Q: The target is a toxin-antitoxin system YwqK family antitoxin from Nocardiopsaceae.

Target sequence: MRRIDAEDLDLLEETGAVLRGRGFTGRVVETEETGVTARTFVNGVASGPDIAWNSDGRVVSLGNLATGGLPVGPSHHWDAEGRLVFEYVNDVSGNHRLSLRWDTEGRLVSEERHRAQFGRFDPATGEQRPAPWL

Starting nanobody, numbered sequentially along the chain: QVQLVESGGALVQPGGSLRLSCAASGFDVEFYLMRWYRQAPGKEREWVAGMGRSDGKTSYEDSVKGRFTISRDDARNTVYLQMNSLKPEDTAVYYCNVKYYRDYWGQGTQVTVSS

Co-folded model of the target and the binder:
């Protein structure tokens, strides 16, 4: 997979990347104030793995983006000591389904569940829809 | 829905102090890069301070090091900027930012440092 630093792109937005007039395909690496991130693009559109490291080089965030930059599946968050502390799960339509939190001894201390009916995307058609409460 | 609301901006004399607040909703501030930016009239928006994802590590623009402190209260889902030893050149609109799946910005809060 091709890798490029964000500063070498012609255009970088959160969900769009362009190099030499074309949509970039590959991994875009960005240096942040407190670490490094890598976001995956396909034909200039954010899609795939999204990873963050802290300044010590430890992974602190790992997730996946659906086409258009919305989260899909599990996202994992670690503390500075490498302990898993939080998991956030979205379904394939971008709907939030689950949040889990663990303490430093690995005990589950919080669990929140959410039904898919609060989705941004229609699971049958894939079209974006207004929230039903609006 | 991600929302950031800044408050605490005021008129202060040089050498004074202010504490800015950024109340967040729609995500947990603990797990995302939270930043403060500022924009003076006629100038580009500039980064001021950042707080790292999960580990809480901080970083600062050189001209504010030792004077400004970014912090957060995870229980209140709020990020703060403590500004001490304020100078006229700190006059700006201050913005809270999160790098969630996109950059989100608050409306800004005005800080004016003048005698």

A: The structures and binding effects here are all model predictions, so experiments might show something different.

Q: Rate Y32→L, in the binder's CDR1, as positive, negative or null for affinity.

A: Negative, by prediction. In the starting design, which is the reference, Y32 only grazes the target's H77. With leucine the binder cannot be placed reliably on the target, so there are no new contacts to compare. The ring may help shape CDR1, but so light a contact does not explain the decline.

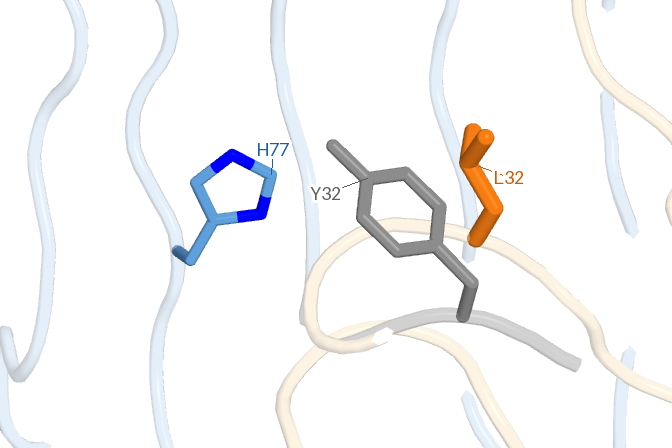
Y32→L beside the target's H77, with the old side chain in gray, the new one in orange and target residues in blue. The close-ups each come from a single predicted structure, whose polar contacts are dashed; the discussion ignores those that don't recur across predictions.

Q: If Y101→M goes into CDR3, is the complex more or less stable?

A: Less stable, as modelled. The binder's Y101 rests against the target's L65 and P71, and its backbone hydrogen-bonds to the target's R39. The methionine variant has no dependable binding position. A flexible chain probably covers that nonpolar patch less well than a flat ring.

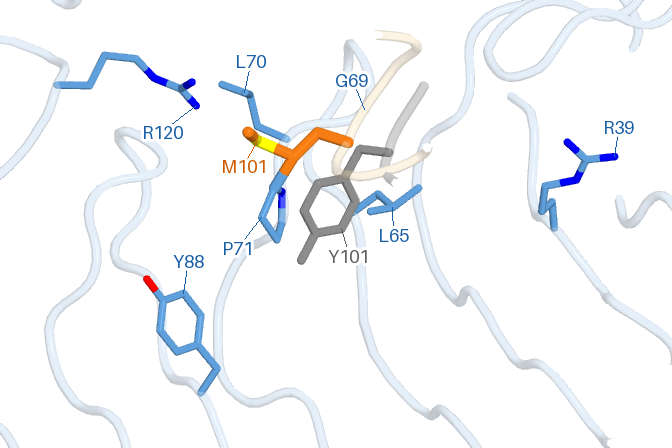
Y101→M with nearby target residues, including R39, L65 and P71.

Q: I'm tempted to drop F31→W from the panel. Would that mean missing a better binder?

A: No, drop it; predicted binding declines. F31, in CDR1, nestles against H77, F86 and R101 on the target's strands. Tryptophan is also aromatic, yet it leaves the binder's placement uncertain, which suggests that its double ring is too large or the wrong shape for this spot.

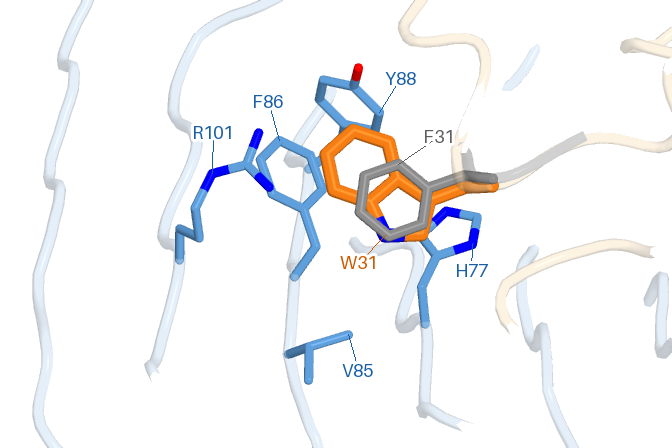
F31→W among the target's H77, V85, F86, Y88 and R101.

Q: K99→Y in CDR3: good idea or bad idea for binding?

A: Bad idea; computed binding drops. The binder's K99 forms salt bridges with two target glutamates, E30 and E32. Tyrosine has no positive charge to offer them, which is the likely reason that no convincing complex emerges.

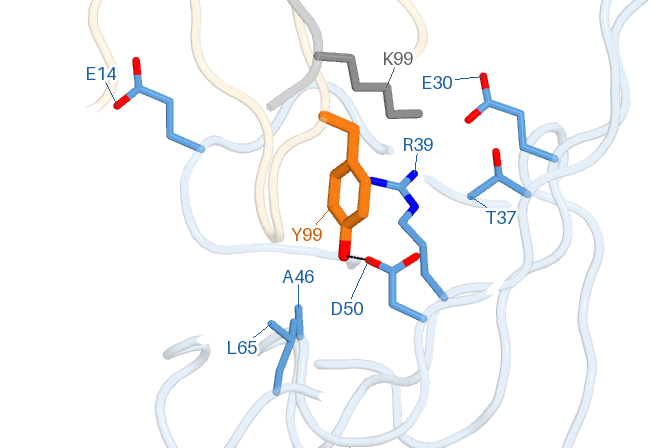
K99→Y with surrounding target residues, including E30, T37, R39 and D50.

Q: Does Y100→D, also in CDR3, favor binding or disfavor it?

A: The predictions disfavor it. Y100 just brushes the target's R39, and with aspartate the docking becomes unreliable. That slight contact says little about why. The ring may support the loop, or another negative charge may be unwelcome near an acidic surface.

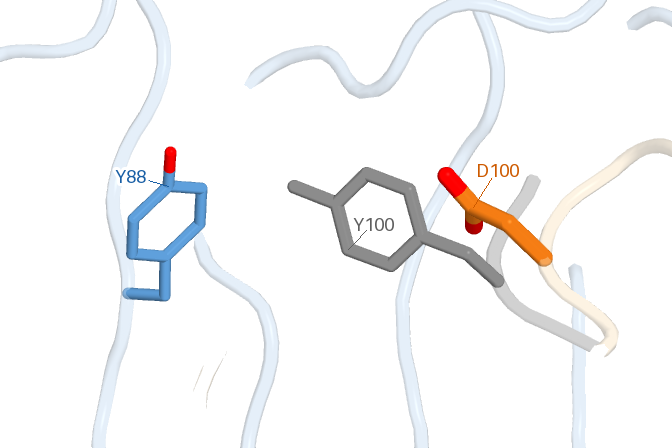
Y100→D near the target's Y88, with the variant overlaid on the reference's pose.

Q: Could D55→E in CDR2 give the binder a tighter hold on the target?

A: No, a looser hold is expected. The binder's D55 hydrogen-bonds to the target's N54 and lies against its A80. Glutamate keeps the charge and adds one carbon, but the variant finds no well-defined position. The short side chain may simply fit better.

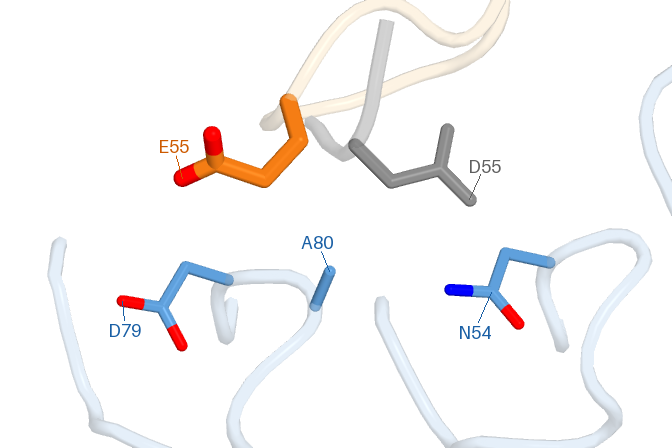
D55→E beside the target's N54, D79 and A80.

Q: How does R102→L in CDR3 rate for affinity: positive, negative or null?

A: Negative, going by the predictions. R102 leans on E14, in a target loop, while the leucine variant cannot be docked with any certainty. Even without a salt bridge, arginine's charge plausibly suits this acidic neighbor better than a nonpolar group does.

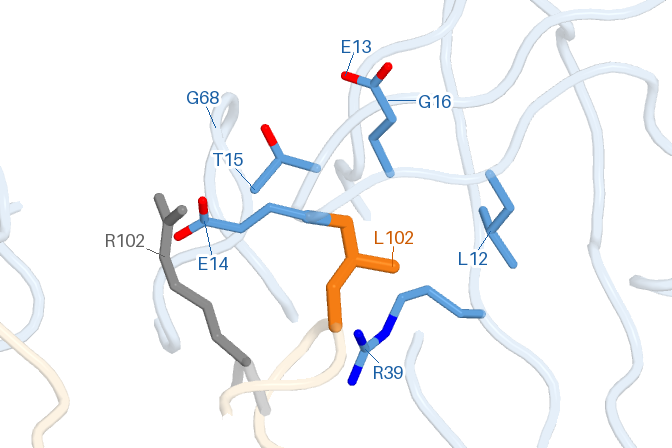
R102→L with nearby target residues, including E13, E14 and T15.

Q: With D55→Q in the binder, would the complex be more or less stable?

A: Less stable, computationally. The reference's contacts with the target's N54 and A80 again give way to an unresolved placement. Glutamine is neutral and glutamate is charged, but both are longer than aspartate, so length or loop shape looks like the shared problem.

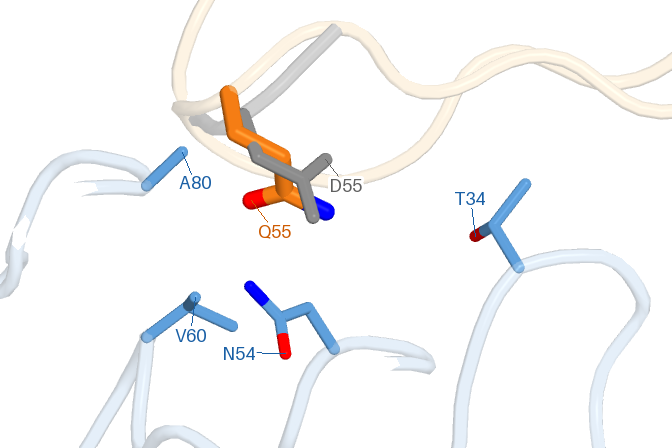
D55→Q with the target's T34, N54, V60 and A80.

Q: Would leaving Y101→L off the panel mean missing a better binder?

A: No, its predicted binding is weaker. As with methionine, replacing the ring that lies on the target's L65 and P71 leaves no trustworthy binding arrangement. Being hydrophobic is apparently not enough here; tyrosine's flat face, its hydroxyl or both may matter.

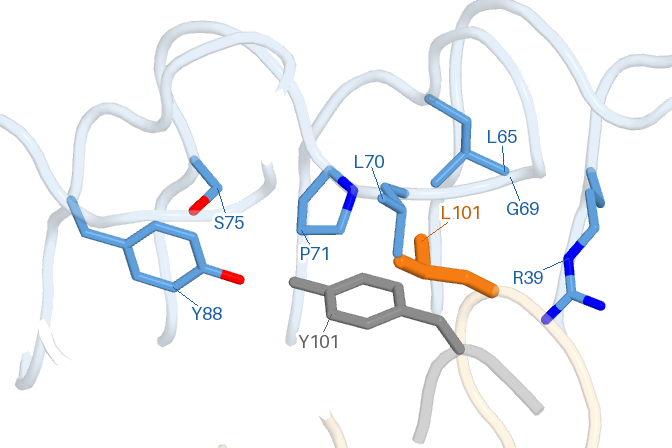
Y101→L with nearby target residues, including R39, L65, P71 and S75.

Q: Is L33→E in CDR1 a good or a bad idea for binding?

A: A bad one; modelled binding falls. The binder's L33 sits against the target's E32, with the target's E33 next door. Glutamate puts a negative charge beside those acids, and repulsion would account for the variant having no settled position.

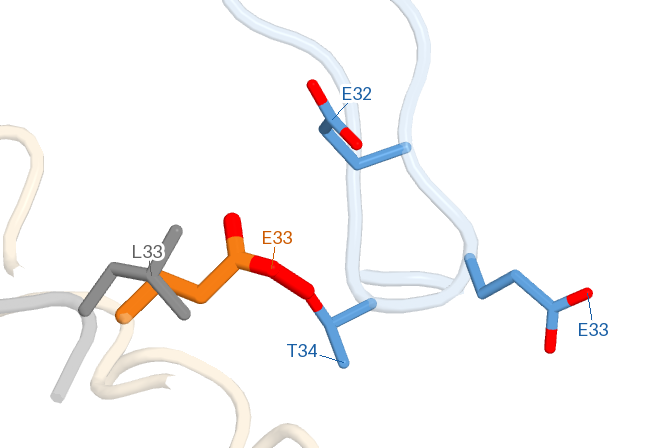
L33→E facing the target's E32, E33 and T34.

Q: Is binding favored or disfavored by D103→N in CDR3?

A: Strongly favored, in the predictions. The binder's D103 sits close to the target's E14, negative against negative. Asparagine is nearly the same size but neutral, and it settles against E14, so relief of repulsion is the likely cause.

CDR1 also gains contacts: D28 with the target's F86, F31 with its V85, and Y32 more fully with its H77. The binder's D55 loses the target's N54 and A80, so those contacts seem dispensable in this variant. It becomes the reference.

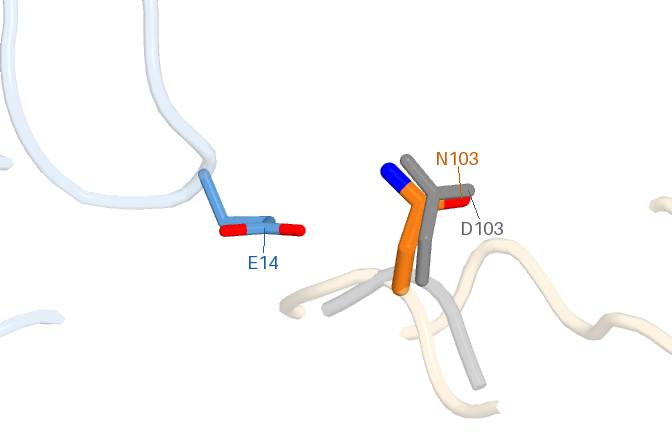
D103→N beside the target's E14.

Q: Could Y32→N tighten the binder's hold?

A: No, the predicted hold is looser. The binder's Y32 now lies against the target's H77, whereas asparagine makes no consistent contact. D28 and F31 also lose the target's F86 and V85.

In CDR2, S54 trades packing on the target's V60 for a hydrogen bond to that residue's backbone, while D55 touches V60 and regains its bond to the target's N54. Those gains apparently do not make up for the losses in CDR1.

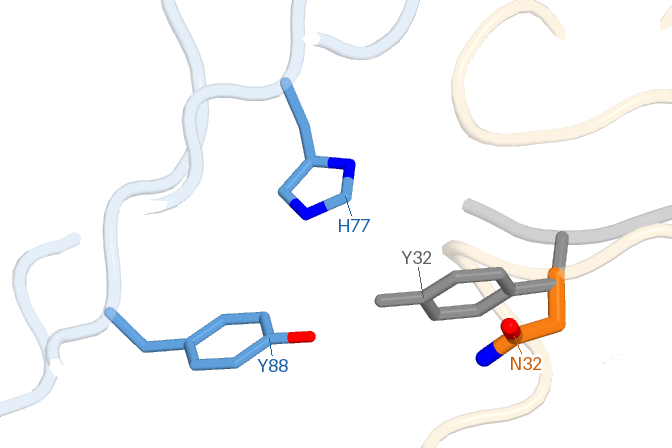
Y32→N near the target's H77 and Y88.

Q: Rate D28→E, in CDR1, for affinity: positive, negative or null?

A: Positive, as computed. The binder's D28 touches the target's F86 and forms a salt bridge with its R101. Glutamate keeps the F86 contact, but the salt bridge is not seen in this variant, so the contacts do not explain the gain. The longer chain may sit more comfortably against the ring. The reference now carries both E28 and N103.

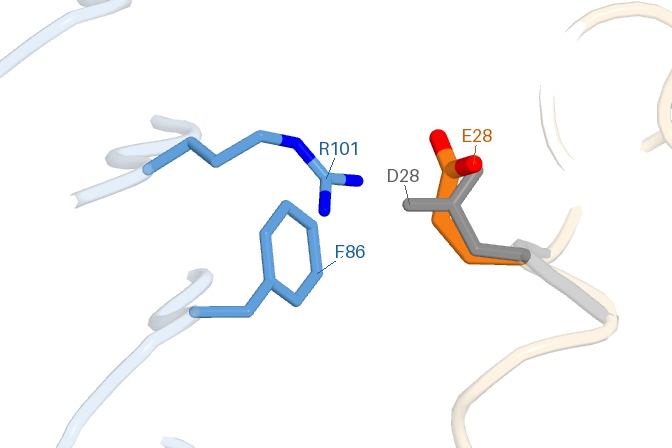
D28→E with the target's F86 and R101.

Q: If G26→Y goes into CDR1, does the complex become more or less stable?

A: More stable, by prediction. G26 hardly reaches H96, in a target loop, whereas Y26 hydrogen-bonds to it through the binder's backbone. The backbone of E28 also gains a bond to the target's Y88. Since neither bond uses the new ring, tyrosine may help by steadying a stretch that glycine leaves flexible. Y26 joins the reference.

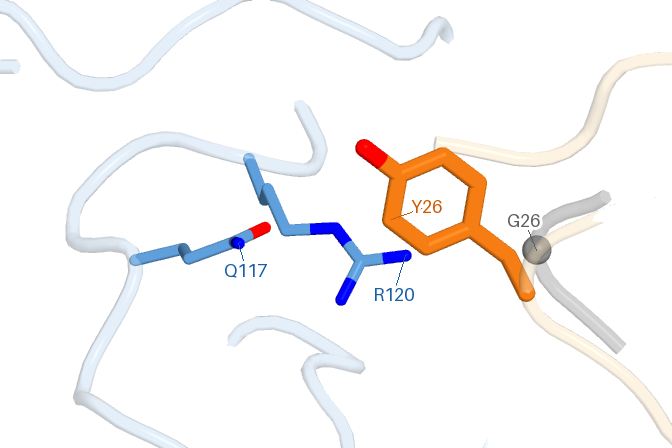
G26→Y with the target's Q117 and R120.

Q: I'm tempted to drop R35→I, in CDR1. Would I miss a better binder?

A: No, drop it; predicted binding declines sharply. The binder's R35 forms a salt bridge with the target's E33. Short, nonpolar isoleucine cannot replace that pairing, which probably explains why the variant has no credible position on the target.

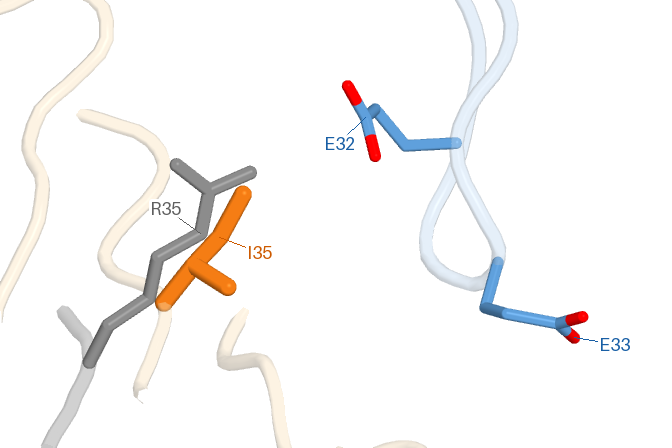
R35→I facing the target's E32 and E33.

Q: R53→N in CDR2: good idea or bad idea?

A: Bad idea; modelled binding drops a long way. R53 both pairs with the target's E32 and lies against its A52 and V60. With asparagine the binder's placement is in doubt, presumably because the charge and the reach are lost together.

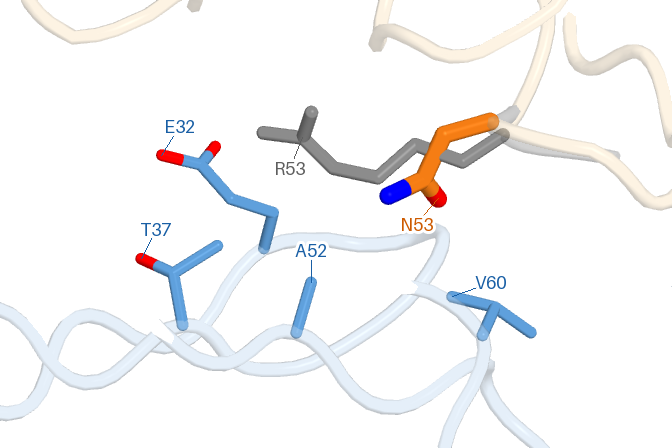
R53→N among the target's E32, T37, A52 and V60.

Q: Does N103→Y in CDR3 favor binding or disfavor it?

A: Neither, it seems from the predictions. In the reference, N103 touches the target's E14 and hydrogen-bonds to it through both backbone and side chain. Tyrosine loses the side-chain bond but keeps the rest. That two such different neutral residues fare alike suggests that removing aspartate's charge is what counts. The reference keeps N103.

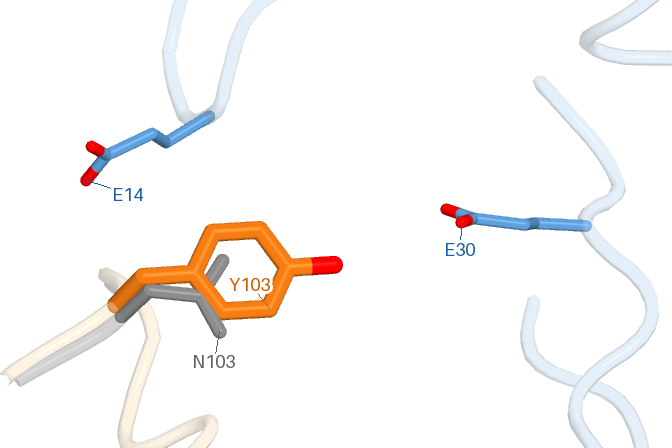
N103→Y near the target's E14 and E30.

Q: Could Y32→S give the binder a tighter hold?

A: No, a much looser one is predicted. The binder's Y32 both packs against the target's H77 and hydrogen-bonds to it, while serine keeps no lasting contact. The binder shifts: Y26 and E28 lose their backbone bonds to the target's H96 and Y88, and L33 loses the target's E33. Only D55 gains a contact, with the target's A80.

Leucine, asparagine and serine all fare worse than tyrosine here, which suggests that its ring helps position CDR1 as a whole.

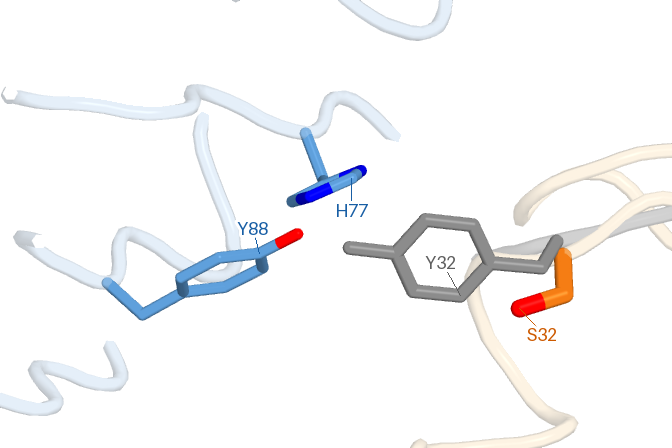
Y32→S near the target's H77 and Y88.

Q: Which design comes out best overall?

A: The one carrying G26→Y, D28→E and D103→N. It is predicted to bind far better than the starting design, and its interface is modelled with confidence.

Its sequence is: QVQLVESGGALVQPGGSLRLSCAASYFEVEFYLMRWYRQAPGKEREWVAGMGRSDGKTSYEDSVKGRFTISRDDARNTVYLQMNSLKPEDTAVYYCNVKYYRNYWGQGTQVTVSS

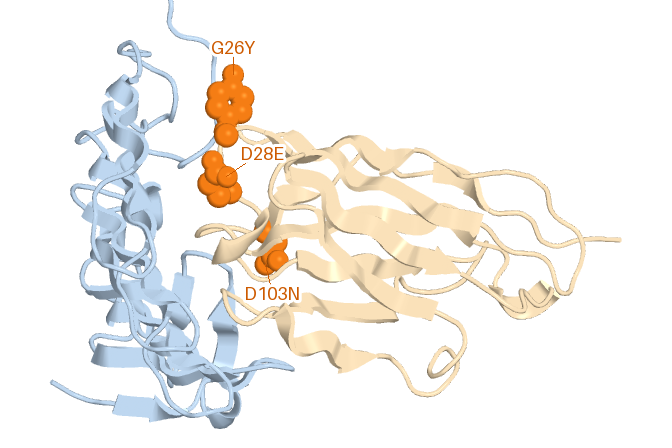
The whole final complex, with the target in pale blue, the binder in pale orange and the side chains that differ from the start as orange spheres.

Q: What does this target want from a binder?

A: The predictions favor positive charges facing its acidic patch. The binder's R35 pairs with the target's E33, R53 with its E32, and K99 with its E30 and E32. Near the target's E14, they favor arginine at binder position 102 and a neutral residue at 103.

They also favor well-fitted rings: the binder's F31 on the target's H77, V85 and F86, Y32 on its H77, and Y101 on its L65 and P71. In the final design, Y101 also hydrogen-bonds to the target's S75, and Y100 to its H96.

At the start of CDR1, tyrosine is preferred to glycine at 26, and glutamate to aspartate at 28. Acids do have a place here, since the binder's E28 and E30 both pair with the target's R101 in the final design.

The predictions argue against acids at binder positions 33, 100 and 103, neutral replacements at 35, 53, 99 and 102, and giving up the rings at 32 and 101. Tryptophan at 31 and longer side chains at 55 also fare poorly, though both are tested only in the starting design.